Shaping a nanobody against a heavy-metal-associated domain

How does a protein grip a surface that water already suits so well? The site considered here, on a heavy-metal-associated domain-containing protein from Candidatus Scalindua sp., spans several strands and the end of a helix. It is rich in serine, threonine and asparagine, and a binder must compensate for the water it strips from them. Every structure and every effect on binding described here is computed rather than measured.

The target sequence is: MLKQKNITVEITGMSCASCAQKIESAIGNAEGVSESIVNFATRKATVTGSVSAEEIHKIIEDLSYSVVKDEALAVSEESSSPS

The starting nanobody is: QVQLVESGGGLVQPGGSLRLSCAASGISVSGNSVGWYRQAPGKQRELVARSLRNGNIKYADSVKGRFTISRDNDKSTVYLQMNSLKPEDTAVYYCNIIWFDPYYEDLENSWGQGTQVTVSS

The two are predicted to dock like this:
């Protein structure tokens, strides 16, 4: 069965719109990717498919760009009071 | 509002051919990832073919060399040409488009209702 999930990553080091297109194409060529969009203005890549975030990070880093390491997910479980 | 309407399914003899069409409204097929999936009785839905926005095309191993995905951007239509059909190709075929929704800033999936393909003598 095909397992699909949406992954959003923020990218640093993009200096122009053609950089975004290069990253977008590289991600789209990877196994398991159903679609990728890289937005230069927002510096975000949105990817869907059966691919992991780790694989997407590697592709971006292999192109000499960086992924913003932001662990601030919208999940509040760590903010639960230990009271 | 995005709508996908499949057509072209039917009953065909083994070795025959069918061409499925998927007309998209409310969205362009240009610049978006489009694909065909199928679900046979008692089986899970599986990828058949996908054409990504970067031009890459992916096929299930079971259909390589027999099926061809294509699109006509001017008609907002996605096709699946199915040749050398076998009884195991019998399934409901679903069209899928993946598109970026700028309001939610995320990728969205849209599906058709499916078209039945039956390969039997």
């Amino acid at each position: 069965m095909l397992k699909q999930k949406n992954i959003t990553v923020e990218i640093t080091g993009m200096s122009c719109a053609s950089c975004a297109q290069k990253i977008e194409s590289a991600i789209g060529n990877a196994e398991g990717v159903s679609e990728s969009i890289v937005n230069f203005a927002t510096r975000k890549a949105t990817v869907t498919g059966s691919v992991s975030a780790e694989e997407i990070h590697k592709i971006i880093e292999d192109l000499s760009y960086s992924v913003v390491k932001d662990e601030a997910l919208a999940v509040s479980e760590e903010s639960s009071s230990p009271s | 509002q995005v709508q996908l309407v499949e057509s072209g399914g039917g009953l065909v003899q083994p070795g025959g051919s069918l061409r499925l069409s998927c007309a998209a409204s409310g969205i362009s097929v240009s610049g978006n990832s489009v694909g065909w999936y199928r679900q046979a009785p008692g089986k899970q839905r599986e990828l058949v073919a996908r054409s990504l926005r970067n031009g890459n095309i992916k096929y299930a191993d079971s259909v390589k060399g027999r099926f061809t995905i294509s699109r006509d951007n001017d008609k907002s239509t996605v096709y699946l040409q199915m040749n050398s059909l076998k009884p195991e190709d019998t399934a409901v075929y679903y069209c899928n488009i993946i598109w970026f929704d700028p309001y939610y800033e995320d990728l969205e999936n849209s599906w058709g209702q499916g078209t039945q393909v039956t390969v039997s003598s």

Numbering runs sequentially along each chain, with no antibody scheme. Each candidate is made from the working design, the best so far, and compared with it.

We begin without a reliable model of the complex, so the binder's Leu107, in CDR3, has no assignable partners. How does L107P look for binding? Poor: predicted binding deteriorates. The variant has no settled placement either, so contacts cannot tell us why.

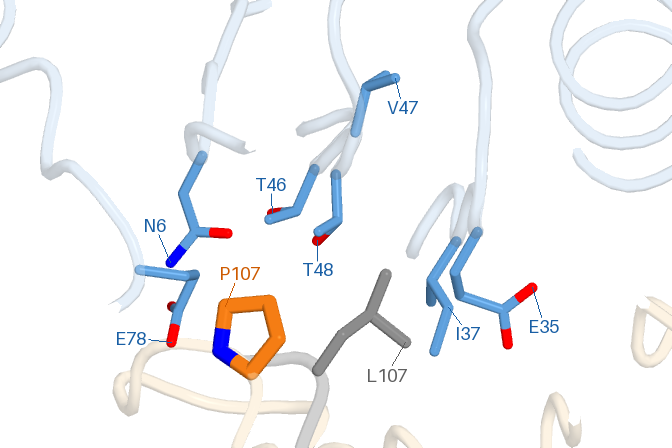
L107P near target Asn6, Ile37 and Thr46, with the old side chain gray, the new one orange and target residues blue. Only one of the repeated predictions is pictured each time, with dashes for its possible hydrogen bonds; the description keeps to bonds found in a majority of the models.

The binder's Asp106 and Asn109, also in CDR3, are equally unplaced. Could D106T/N109D give a tighter hold? No, the predicted hold stays similar. The placement remains uncertain, and we keep the starting sequence.

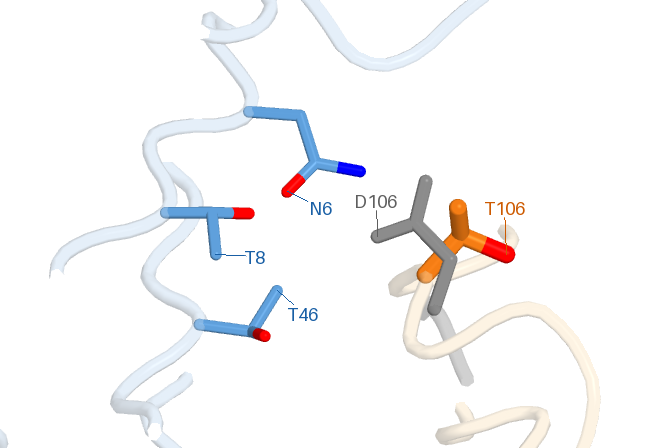
D106T with target Asn6, Thr8 and Thr46.

Does K58R/D106G, changing unplaced residues in CDR2 and CDR3, undermine the working design? Yes, binding is expected to weaken. We still have no dependable structure, and cannot separate the two mutations.

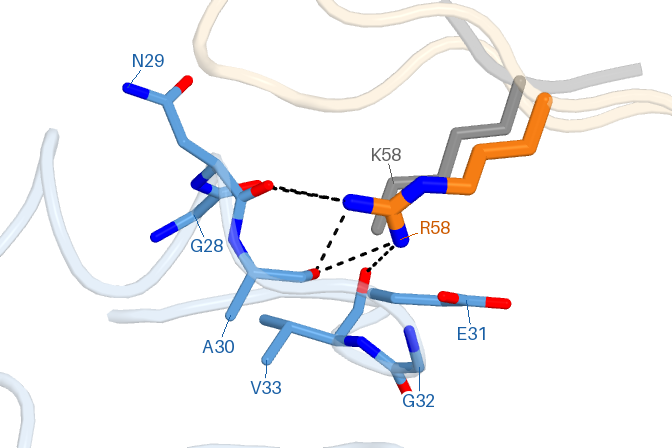
K58R beside the target stretch from Gly28 to Val33.

Return to the binder's Leu107, still without defined contacts. How does L107F look? Promising: predicted binding improves, and this becomes the working design. A credible complex appears, with Phe107 resting against target Glu35, Ser36, Ile37, Thr46, Val47 and Thr48, and its backbone hydrogen bonding to target Asn6. Even polar residues offer nonpolar carbon, and a broad ring probably covers it better than leucine or proline can.

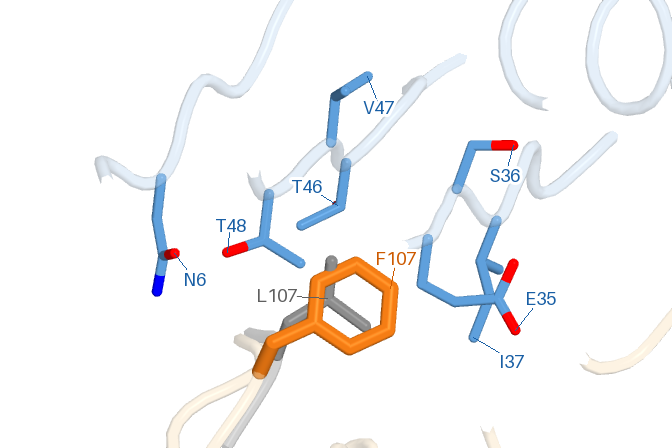
L107F among target Glu35, Ile37, Thr46 and Thr48.

Alongside that ring's contacts, the binder's Lys58 now hydrogen bonds to the target backbone at Gly28, Ala30 and Val33. Could K58H/F107G tighten the hold? No, the predicted hold is far looser, and the complex loses its definition. Glycine has no side chain and histidine lacks lysine's reach, so either or both could be responsible.

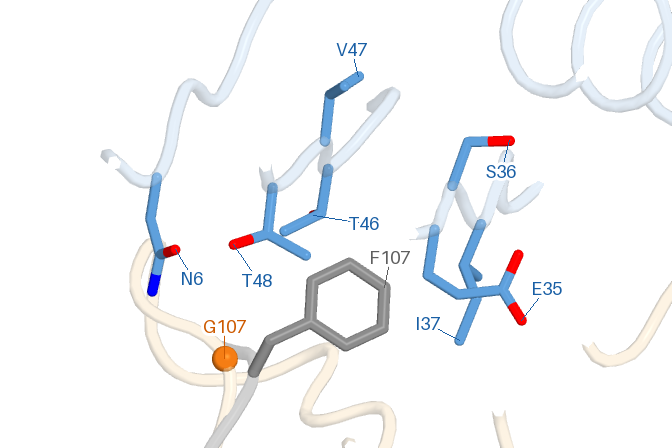
F107G laid onto the earlier pose, near target Ile37, Thr46 and Thr48.

In CDR1, the binder's Ser33 hydrogen bonds to the backbone of target Ser34 and touches target Glu35. Does S33P undermine this arrangement? Yes, predicted binding falls sharply, leaving no trustworthy placement. Proline removes the hydroxyl and constrains the backbone, and either might spoil a close fit.

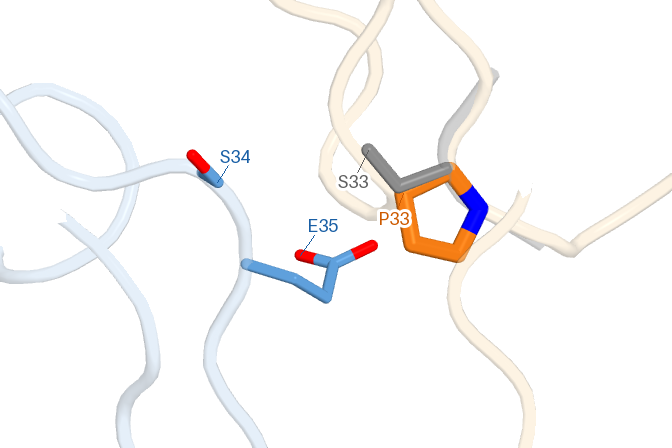
S33P laid onto the earlier pose, beside target Ser34 and Glu35.

How does S33T look, with a hydroxyl still available for that same backbone bond? Very poor: computed binding deteriorates greatly, and the binder cannot be placed reliably. A hydroxyl alone seems insufficient; perhaps there is no room for threonine's extra methyl group.

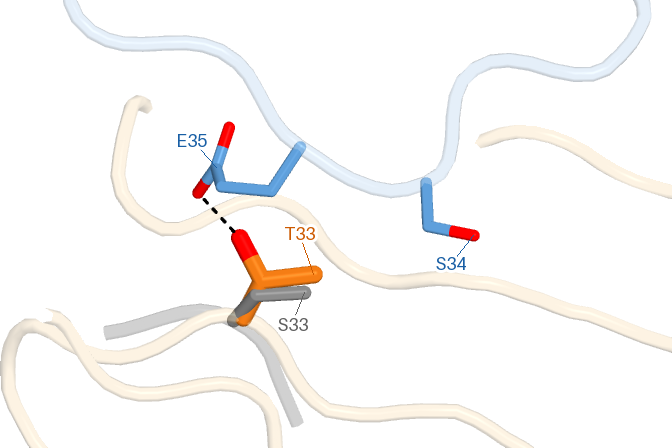
S33T beside target Ser34 and Glu35.

The binder's Ile98, in CDR3, leans on target Thr48, while its Ser33 meets target Ser34 and Glu35. Could S33E/I98L give a firmer grip? No, the expected grip is much weaker, with no clear docking position. Glutamate may be too large, or repelled by target Glu35, but the leucine's share is unknown.

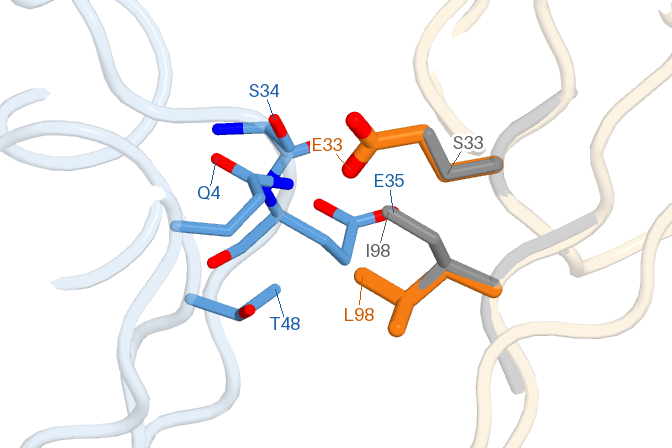
S33E/I98L laid onto the earlier pose, with target Gln4, Ser34, Glu35 and Thr48.

The binder's Phe107 spans the target strands carrying Ile37 and Thr46. Does F107T undermine what it does there? Yes, severely: predicted binding drops and no convincing complex remains. Threonine is probably too short to bridge the strands.

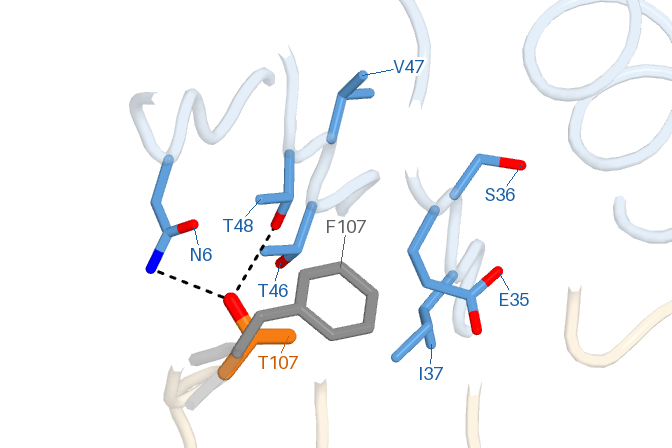
F107T facing target Glu35, Ile37 and Thr46.

Then how does F107H look, offering those strands a different aromatic ring? Poor again, with far weaker predicted binding and an unresolved placement. Histidine is smaller and more polar, which suggests that the patch needs a sizeable nonpolar face.

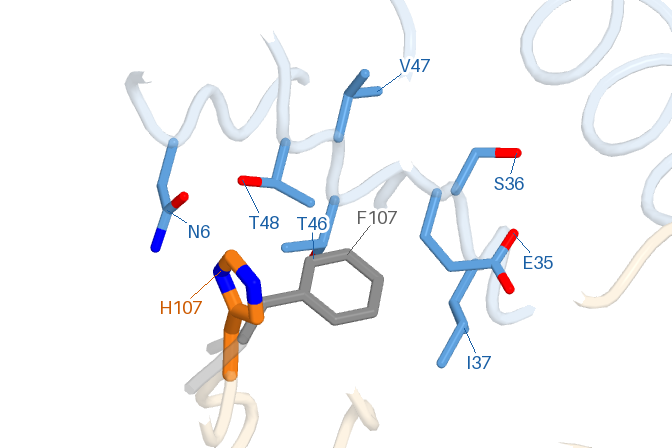
F107H laid onto the earlier pose, near target Ile37, Val47 and Thr48.

Next door, the binder's Asp106 touches target Asn6 and hydrogen bonds to it. Could D106K give a tighter hold? Yes, the modelled hold tightens, and Lys106 joins Phe107 in the working design. Lysine still touches target Asn6 but loses the hydrogen bond, and binder Leu52 loses contact with target Ser34. These contacts do not explain the gain.

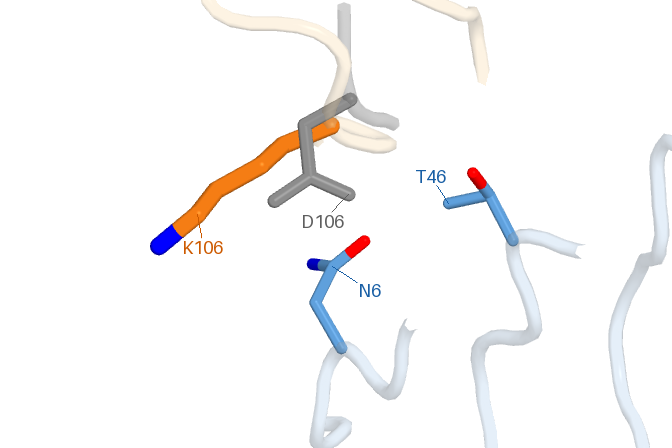
D106K with target Asn6 and Thr46.

The binder's Glu105, also in CDR3, only grazes target Lys44 and Thr46. Does E105F undermine the working design? No, it builds on it: predicted binding improves, and we keep the mutation. Phe105 lies against target Thr8, Ile37, Asn39, Lys44, Ala45 and Thr46, and its backbone hydrogen bonds to the last of these.

Elsewhere, binder Ser33 and Tyr37 gain hydrogen bonds to target Glu35 and Ser34 respectively, and binder Ile98 reaches target Glu35. CDR2 gives up the salt bridge from Arg53 to target Glu24, plus hydrogen bonds from Asn56 to target Asn29 and from Lys58 to the backbone of target Ala30. Covering more of the strands plausibly outweighs those losses.

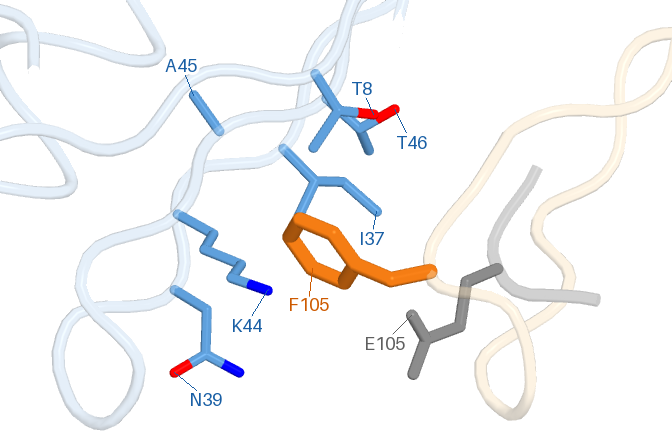
E105F among target Thr8, Ile37, Asn39, Lys44 and Thr46.

The binder's Phe107 still covers the patch around target Ile37 and Thr48. How does F107I look, keeping the position hydrophobic? Very poor: predicted binding deteriorates steeply, and the complex becomes uncertain. A branched aliphatic chain apparently cannot stand in for the flat ring.

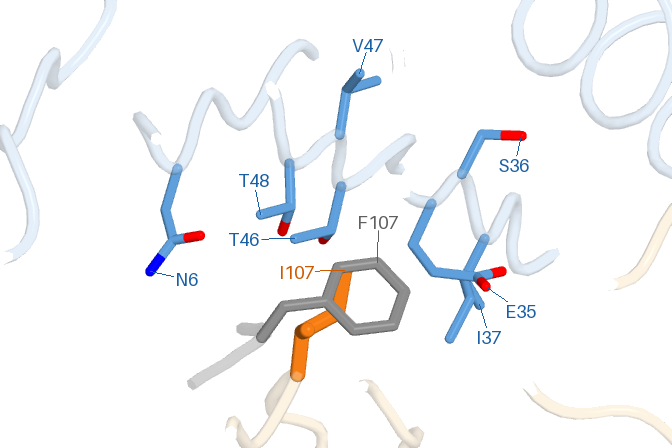
F107I facing target Glu35, Ile37 and Thr48.

Could F107T, on that same patch, tighten the hold now that the binder also carries Phe105 and Lys106? No, the computed hold is again far looser, without a dependable placement. The second ring does not seem to make the first dispensable.

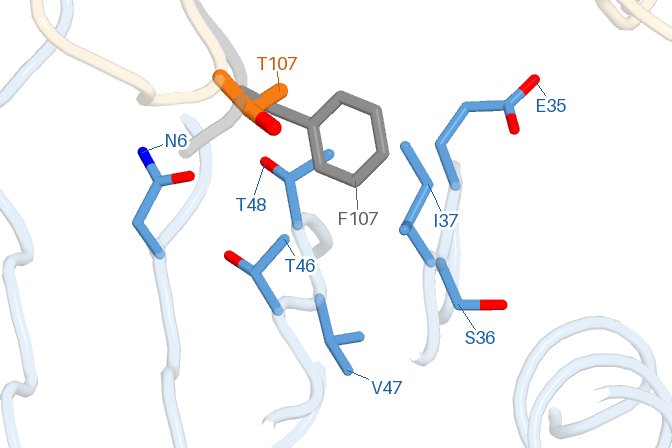
F107T laid onto the earlier pose, near target Ile37, Thr46 and Thr48.

In CDR2, binder Leu52 rests on target Glu35, while in CDR3 Lys106 now just brushes target Asn6 and Thr46. Does L52Q/K106T undermine what we have? No, it adds to predicted binding, and both mutations carry forward. Gln52 keeps the Glu35 contact and hydrogen bonds to the target backbone at Gly28 and Ser34; Thr106 stays peripheral.

Binder Asn56 and Lys58 recover their lost hydrogen bonds, and Lys58 also touches target Asn29. Meanwhile binder Arg45 and Trp111 leave target Leu2, and binder Asn109 loses a hydrogen bond to target Thr48. An amide satisfying exposed backbone is an appealing explanation, but neither mutation is tested alone.

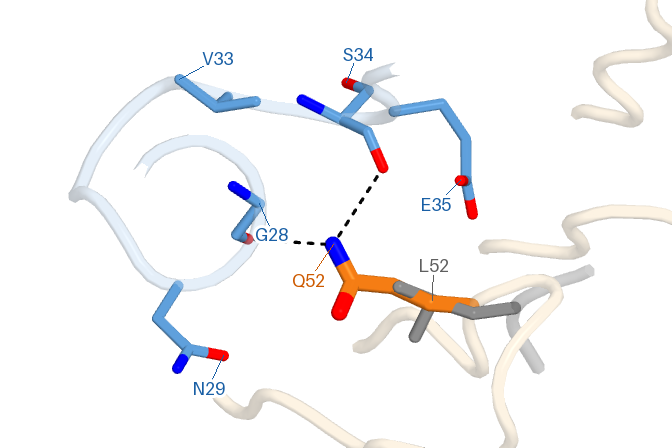
L52Q with target Gly28, Ser34 and Glu35.

At the base of CDR3, binder Asn96 scarcely reaches target Gln4. How does N96W look? Very poor: expected binding deteriorates greatly. Trp96 contacts target Ser34, binder Arg45 returns to target Leu2, and binder Arg50 hydrogen bonds to the backbone of target Val33. But binder Lys58 loses its bonds to target Gly28 and Val33 and its contact with target Asn29. The bulky indole may shift the interface and pull that lysine away.

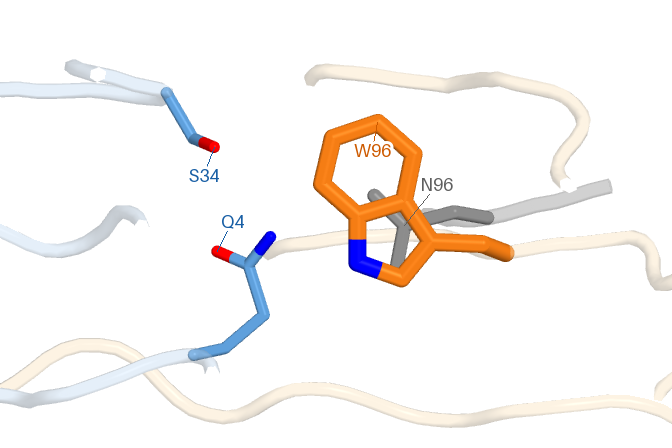
N96W near target Gln4 and Ser34.

The best design overall therefore carries L52Q/E105F/D106T/L107F. It is predicted to bind far better than the start, through a confidently modelled interface.

Its sequence is: QVQLVESGGGLVQPGGSLRLSCAASGISVSGNSVGWYRQAPGKQRELVARSQRNGNIKYADSVKGRFTISRDNDKSTVYLQMNSLKPEDTAVYYCNIIWFDPYYFTFENSWGQGTQVTVSS

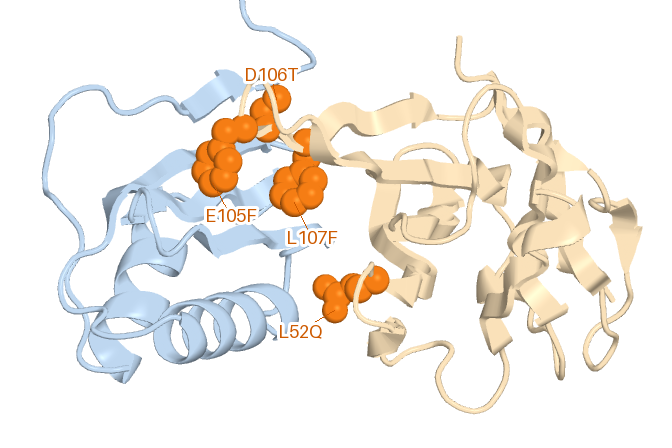
The whole final complex, with the target pale blue, the binder pale orange and side chains that differ from the start as orange spheres.

So what does this target want? The predictions favor two broad nonpolar rings, binder Phe105 and Phe107, lying across the strands around target Ile37 and Thr46, with binder Ile98 and Phe100 alongside. Next to them, they favor a polar CDR2: Gln52 and Lys58 reach exposed target backbone, Asn56 meets target Asn29, and Arg53 forms salt bridges with target Glu24 and Glu35, though their individual contributions are untested.

The predictions also favor a small serine at binder position 33, while position 106 can do without its aspartate. They argue against smaller, polar or aliphatic replacements at binder position 107, tryptophan at 96, and even a modest enlargement at 33.